# Editing a nanobody against a Bifidobacterium tail assembly chaperone

The target is a tail assembly chaperone from Bifidobacterium: MAEPDYKPVEIQLDDTPDLPDVHLDVLGMKLDLPNLNSAELPLEVVQAVLLIKSKTVLDDTTAFQATSVFLAYFEHERPNFWAKLKTTDRPIAWINATVKAWAEQSGIDPKSVS

The starting nanobody, numbered sequentially along its chain: QVQLVETGGGLVQAGGSLRLSCAASGRISSLSARAWFRQAPGTEREFVALILPNGSTFYADSVKGRFVISRDNDKNMAYLQMNSLKSEDTAIYYCGALSLRKFWGGGDDGDPDYWGQGTQVTVSS

Here is the predicted structure of the unmutated complex.
């Protein structure tokens, strides 16, 4: 019995991504984050940002899914910032402001032209 | 209309324990965040604890290590286990619910969309 023939898939990678990192000051802590358009982030994080920015009215399920993605990212990839968030009495407000600033400085901004 | 109801308050000796319960009506999503706040006479309402639908918890420094927030999503319940109670914990305790859609709306200071009527906790020395 013969195994199926699996065909390799090849990709061509860009050598020089043109996506600057994001540098924030949150709760007095310097926070260095990849650009949200970069290939360095888990696809789920990028997908959550695009879904939020789609301008559709969010339902509770979508809001929970997006929130969970960003909370998991901070807890696992930025544990010092996560610990700092645990010291505030407004954690929801600070997490929201951080993600908003991250998206805006990644170039995922609403129009700001007058 | 009242959509959150606290129970379990009462009088307790310092060093004792109480467990507060918060029942939410079916109009409050089980995917919302749940919080406890408290207010002593002559003070502003202050944050006590928050639990997100994924189980992540946040506590005020004054209660950290003594209080435990939990939730039961199937019953749409939130709980606050209060241990090693001090006279400074005497207050009216309010439960609240916060839509995670506000998480993305900006400009929010983290206050709940819905509040209960409160339950008195009195800690005697």
């Amino acid at each position: 019995m013969a195994e199926p023939d699996y065909k390799p898939v090849e990709i061509q990678l860009d050598d020089t991504p043109d996506l600057p990192d994001v540098h924030l000051d949150v709760l007095g802590m310097k926070l260095d984050l990849p650009n949200l358009n970069s290939a360095e982030l888990p696809l789920e994080v990028v997908q959550a940002v695009l879904l939020i920015k789609s301008k559709t009215v969010l339902d509770d399920t979508t809001a929970f899914q997006a929130t969970s993605v960003f909370l998991a990212y901070f807890e696992h990839e930025r544990p010092n910032f996560w610990a700092k968030l645990k010291t505030t009495d407004r954690p929801i407000a600070w997490i929201n402001a951080t993600v908003k600033a991250w998206a805006e400085q990644s170039g995922i901004d609403p129009k700001s032209v007058s | 209309q009242v959509q959150l109801v606290e129970t379990g308050g009462g009088l307790v000796q310092a060093g004792g324990s109480l467990r507060l319960s918060c029942a939410a009506s079916g109009r409050i999503s089980s995917l919302s965040a749940r919080a406890w706040f408290r207010q002593a006479p002559g003070t502003e309402r202050e944050f006590v604890a928050l639990i997100l639908p994924n189980g992540s918890t946040f506590y005020a420094d004054s209660v950290k290590g003594r209080f435990v927030i939990s939730r039961d999503n199937d019953k749409n319940m939130a709980y606050l286990q209060m241990n090693s109670l001090k006279s400074e914990d005497t207050a009216i305790y309010y439960c609240g619910a916060l839509s995670l859609r506000k998480f993305w709306g900006g400009g929010d200071d983290g206050d709940p969309d819905y509040w209960g009527q409160g339950t008195q906790v009195t800690v005697s020395s």

Every structure here is computed, and every effect comes from a prediction of the interface, not from a measurement.

## S29→D + F58→R + G110→A

What happens when all three CDRs change together? The predicted loss is large, and the binder cannot be placed reliably. Its S29 had hydrogen-bonded to target D60, while its F58 lay against target W82, L85, K86 and P91. Arginine probably suits that largely hydrophobic patch poorly, though the edits cannot be separated.

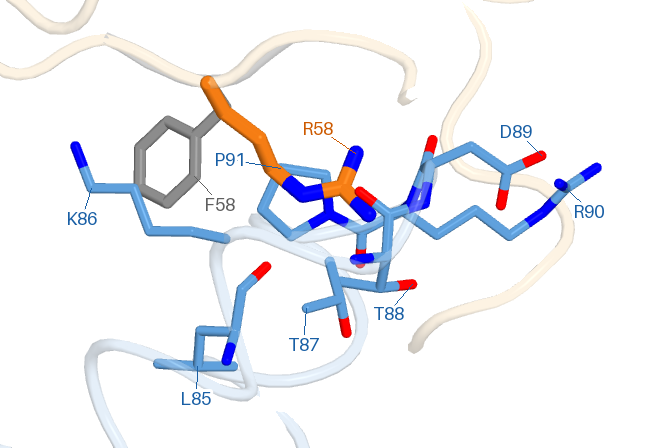
F58→R near target L85, K86 and P91, with the variant laid onto the earlier pose, the old side chain gray, the new one orange and the target blue. Here and below, any dashes link polar atoms that lie close in one sampled model; the text counts only contacts that most of the models share.

## F103→L + G106→L

How do two leucines fare in CDR3? They are expected to hurt, and no dependable pose emerges. Binder F103 had rested on target T67 and I95, and G106 grazed target N96. Lost ring contact or a less flexible loop could be responsible.

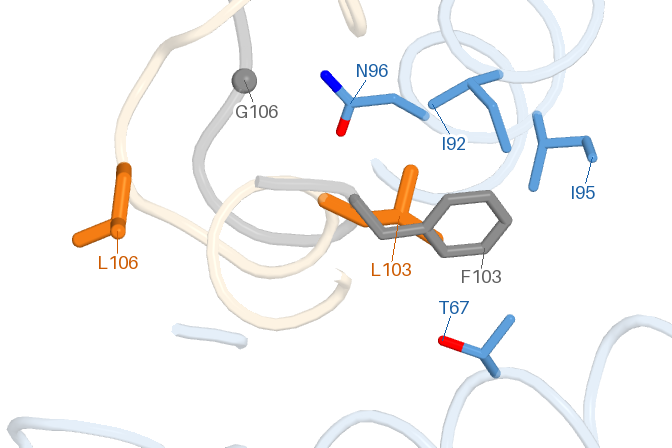
F103→L and G106→L with target T67, I92, I95 and N96.

## P53→F + G110→I

What about larger hydrophobic residues in CDR2 and CDR3? The calculation strongly disfavors them and leaves the pose uncertain. Binder P53 had met target F64, and G110 skimmed target A93. Proline and glycine both shape loops, so either edit might disturb the backbone.

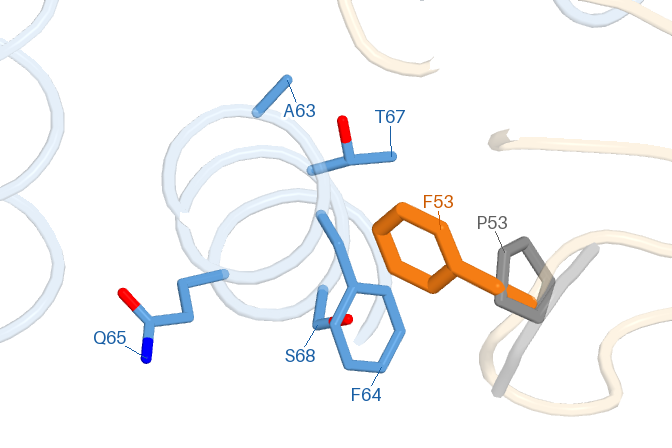
P53→F near target F64, T67 and S68, with the variant laid onto the earlier pose.

## F58→M + R101→H + W104→Y

Can methionine, histidine and tyrosine stand in here? The predicted effect is strongly negative, with no trustworthy pose. Besides removing the binder's F58 ring, the edits replace R101, which formed a salt bridge with target D60, and W104, which nestled among target I52, L58, A63, A66, T67, F70 and V99. Any of these could matter.

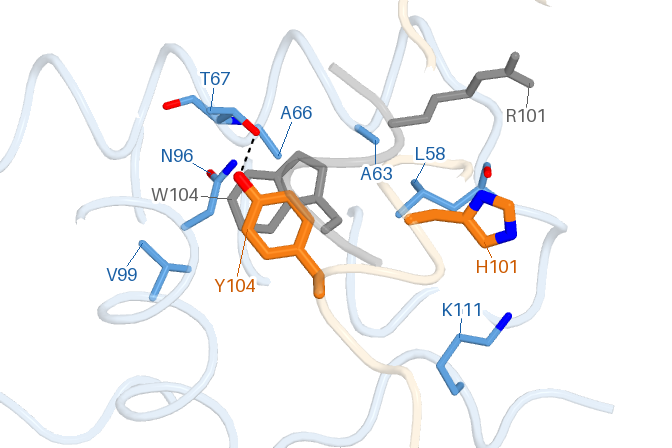
W104→Y and R101→H with target L58, A63, A66, T67 and V99.

## T57→N

What does an amide do at this CDR2 position? The calculation sees essentially no change, so the starting design remains the current lead. Asparagine keeps threonine's backbone hydrogen bond to target K86 and adds another bond to that residue, apparently for little return.

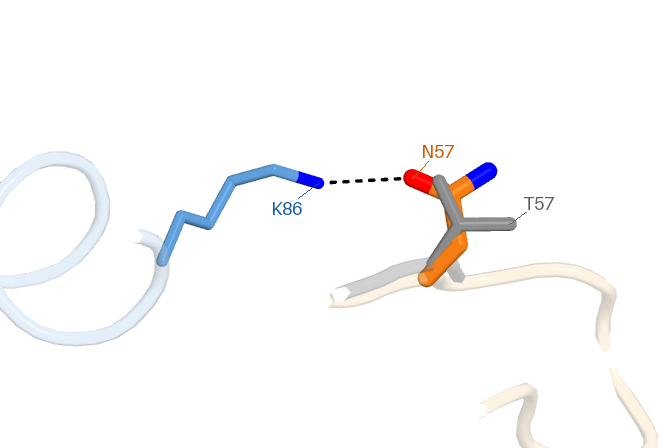
T57→N beside target K86.

## L52→N + G106→L

How does asparagine in CDR2 combine with leucine in CDR3? A large loss is predicted, and the binder finds no convincing placement. Its L52 had touched target L71 and I92, nonpolar neighbors that offer an amide little. However, G106→L has now appeared in two losing designs and may contribute.

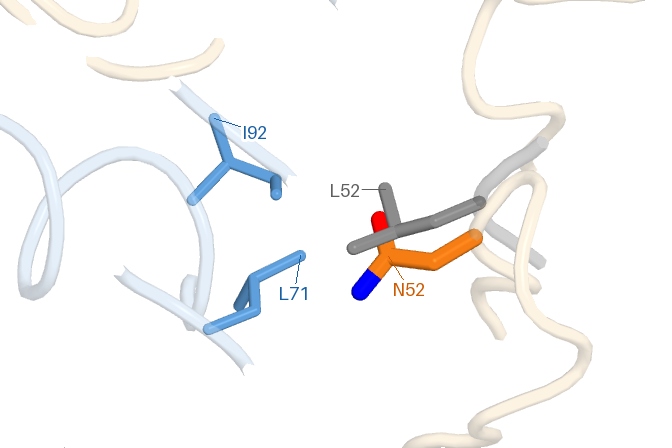
L52→N with target L71 and I92.

## T57→D + G110→N

What follows from an acid at 57 and an amide at 110? The pair is expected to help and becomes the current lead. Binder D57 keeps the backbone bond to target K86 and adds a salt bridge with it, while N110 hydrogen-bonds to the backbone of target A93. Since neutral asparagine at 57 changed little, charge pairing is a plausible explanation, but either edit could supply the gain.

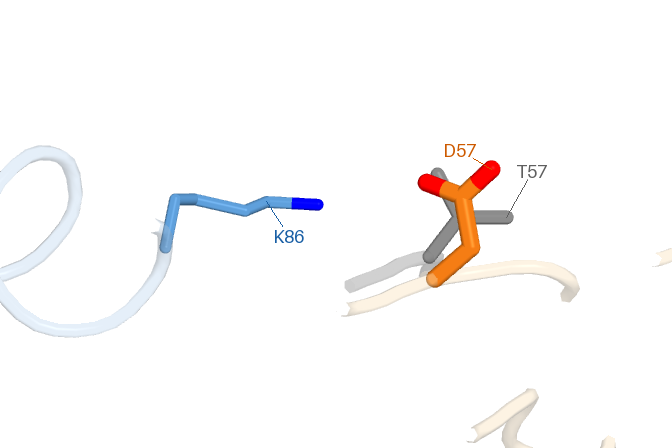
T57→D beside target K86.

## S29→E + F58→G + K102→G

How does the current lead respond to a glutamate and two glycines? The predicted effect is sharply negative, and the pose is unresolved. Binder S29 had only brushed target D60, but F58 covered target L85, K86 and P91, and the K102 backbone bonded to target N96. Glycines could leave that patch bare and loosen CDR3.

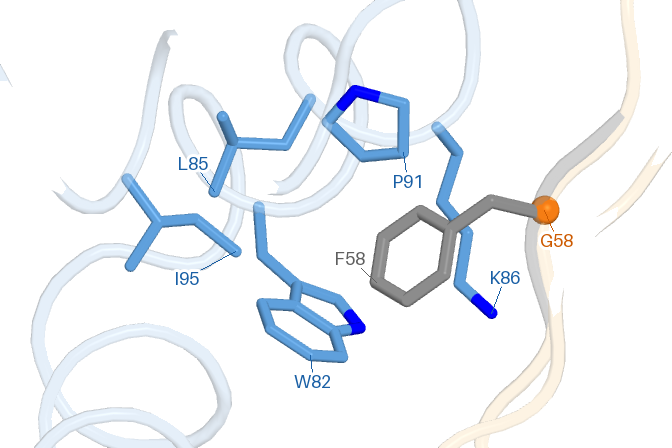
F58→G near target W82, L85, K86 and P91, with the variant laid onto the earlier pose.

## S29→D

What does this CDR1 edit do alone? Its predicted effect is neutral, and it is not kept. Serine's faint contact with target D60 gives way to no consistent contact at all. This suggests that the other edits drove the loss in the first design, although the background now differs.

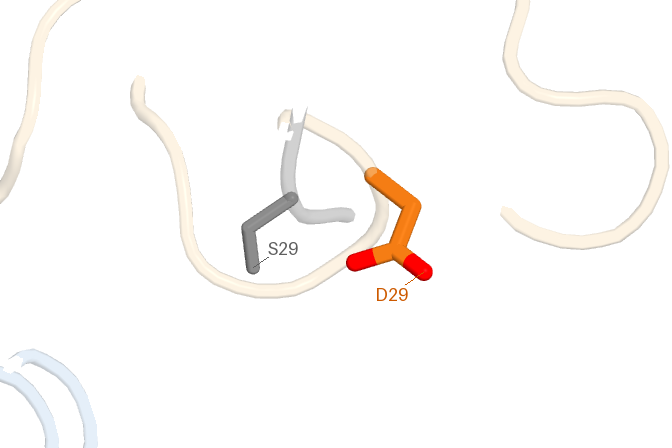
S29→D with the old binder laid onto the new pose and no target residue near enough to draw.

## L31→Y + D57→E + W104→V

What if two side chains grow while a third shrinks? This design is heavily disfavored by the calculation, which settles on no reliable pose. Binder L31 had leaned on target D60 and F64, and D57 paired with target K86. Valine seems too small to fill W104's hydrophobic pocket, but its share of the loss is unknown.

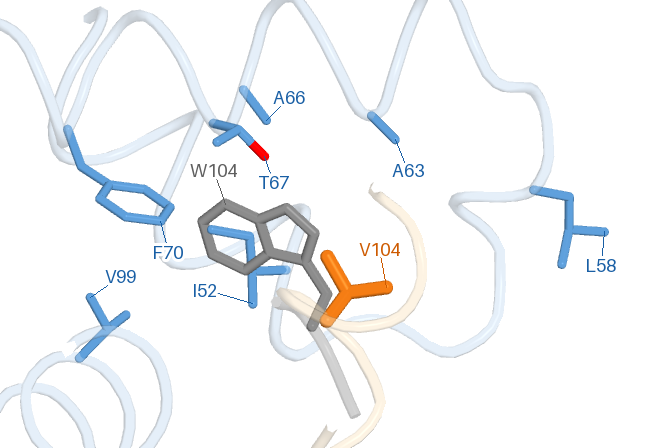
W104→V among target I52, L58, A63, A66, T67, F70 and V99.

## L52→F

How does an aromatic ring fare at 52? It brings a large predicted gain and joins the current lead. In the previous lead, leucine scarcely reached target L71, whereas phenylalanine presses against target T67, L71 and I95. Neighboring contacts shift too, with binder F58 reaching target I95. The larger ring probably fills hydrophobic space that leucine left open.

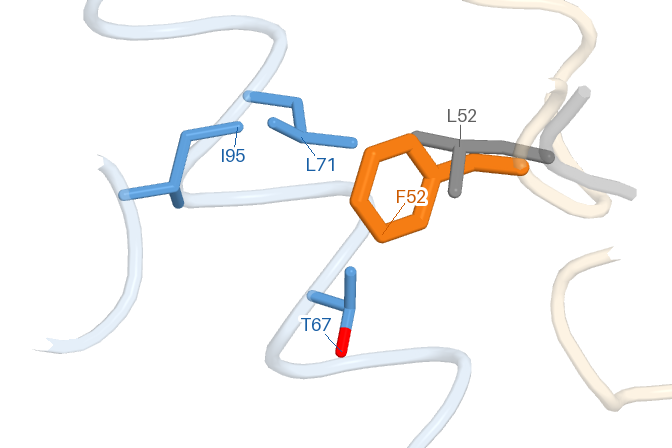
L52→F with target T67, L71 and I95.

## R101→Y

And a ring at 101, in CDR3? It is expected to hurt. Arginine lay along target L58, D59 and D60, forming a salt bridge with the last, while tyrosine only grazes target V57, D60 and A63. This acidic stretch appears to prefer a long, positively charged partner.

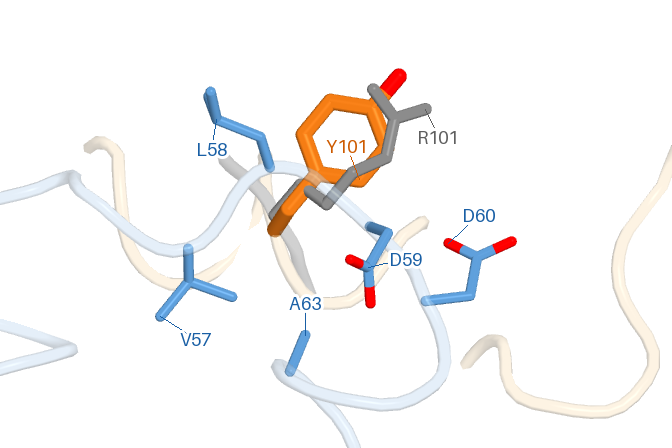
R101→Y with target V57, L58, D59, D60 and A63.

## S56→Y + F103→V + N110→G

What comes of enlarging one CDR2 residue while trimming two in CDR3? The predicted effect is positive, and all three edits enter the current lead. Binder S56 touched only target W82, but tyrosine also reaches target L71 and E75 and hydrogen-bonds to E75.

Meanwhile, binder V103 gives up phenylalanine's packing against target I92, I95 and N96 and makes a backbone bond to N96. Restoring G110 leaves just a light touch on target A93. The new contacts point to Y56 as a likely contributor, though this design does not isolate it.

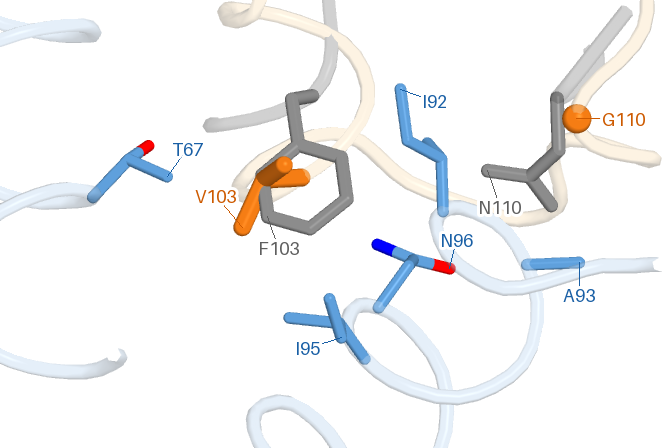
F103→V and N110→G with target T67, I92, A93, I95 and N96.

## W104→Y

Can tyrosine replace tryptophan when nothing else changes? The calculation predicts a loss. Tyrosine still hydrogen-bonds to target T67, but it loses contact with target A66, F70 and V99, along with the bond to the backbone of target A63. The pocket seems to need tryptophan's larger double ring.

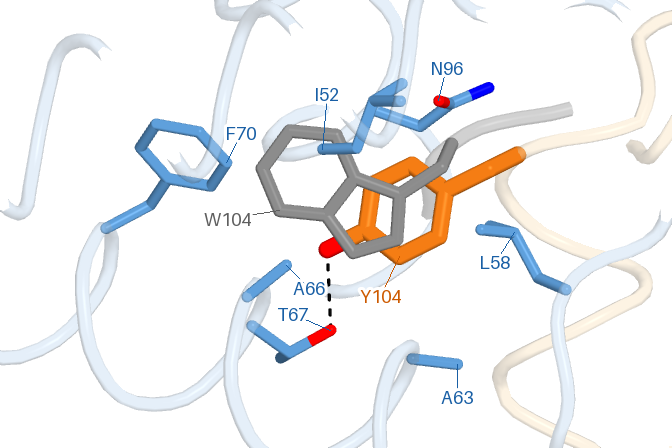
W104→Y among target I52, L58, A63, A66, T67 and F70.

## L31→G + Y56→S

What happens with smaller residues in CDR1 and CDR2? They are expected to hurt badly. Binder L31 spanned target D60, T61 and F64, whereas glycine hardly meets F64. Serine at 56 keeps target W82 but loses L71 and E75. Both edits strip away contact, so both may contribute.

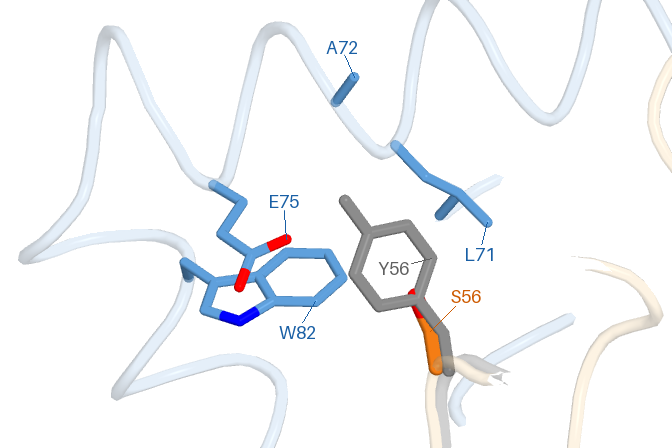
Y56→S with target L71, A72, E75 and W82.

## F58→N

How does a small polar residue do at binder position 58? The calculation disfavors it. Asparagine stays against target P91 and bonds to the backbone of target L85, but loses phenylalanine's packing with W82, L85 and K86. Binder K64 also loses its bond to the backbone of target K86. The new hydrogen bond apparently cannot make up for this.

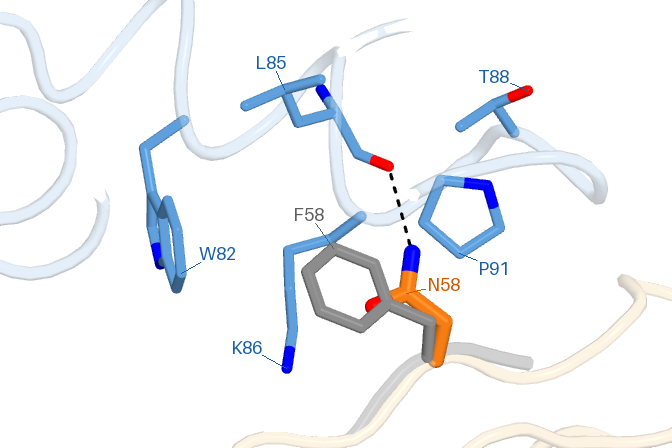
F58→N with target W82, L85, K86 and P91.

## F58→Y

What if the ring stays and gains a hydroxyl? The predicted effect is negative. Tyrosine retains target L85, K86 and P91 but, like asparagine, loses W82. The hydroxyl may shift the ring within a snug, mostly nonpolar site.

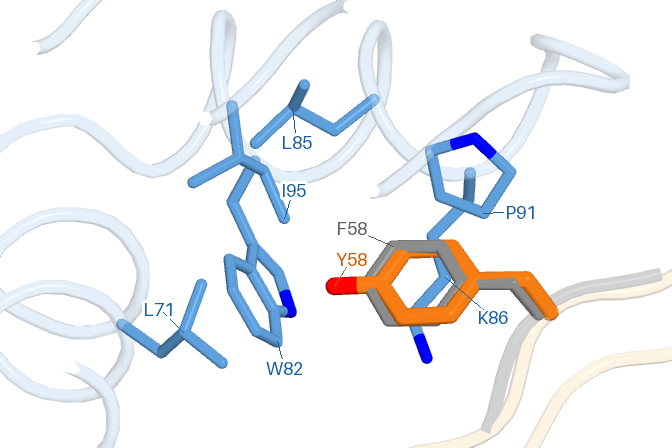
F58→Y with target W82, L85, K86 and P91.

## The resulting design

The best design overall carries L52→F + S56→Y + T57→D + F103→V. It has a confidently modelled interface and a large predicted gain over the start.

Its sequence is: QVQLVETGGGLVQAGGSLRLSCAASGRISSLSARAWFRQAPGTEREFVALIFPNGYDFYADSVKGRFVISRDNDKNMAYLQMNSLKSEDTAIYYCGALSLRKVWGGGDDGDPDYWGQGTQVTVSS

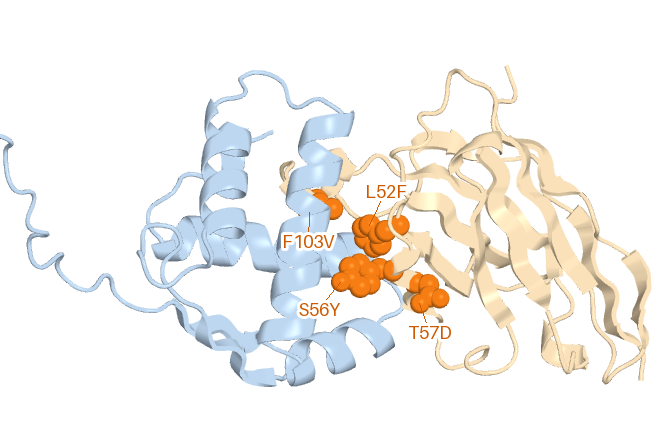
The final complex, with the target pale blue, the binder pale orange and the side chains that differ from the start as orange spheres.

## What this target wants

The predictions favor large hydrophobic side chains against the target's helices. Single edits support binder F52 against target T67, L71 and I95, binder F58 against target W82, L85, K86 and P91, and binder W104 in the pocket lined by target I52, A66, F70 and V99.

They also favor matched charges, with binder R101 at target D60. Support for binder D57 at target K86, Y56 at target E75 and L31 at target F64 comes only from combined edits. Position 29 appears to matter little, and position 103 can accept valine.

The calculations argue against shrinking W104, adding polarity at 58 and trading R101 for tyrosine. More tentatively, they disfavor a polar residue at 52 and bulky replacements for the binder's P53 or G106.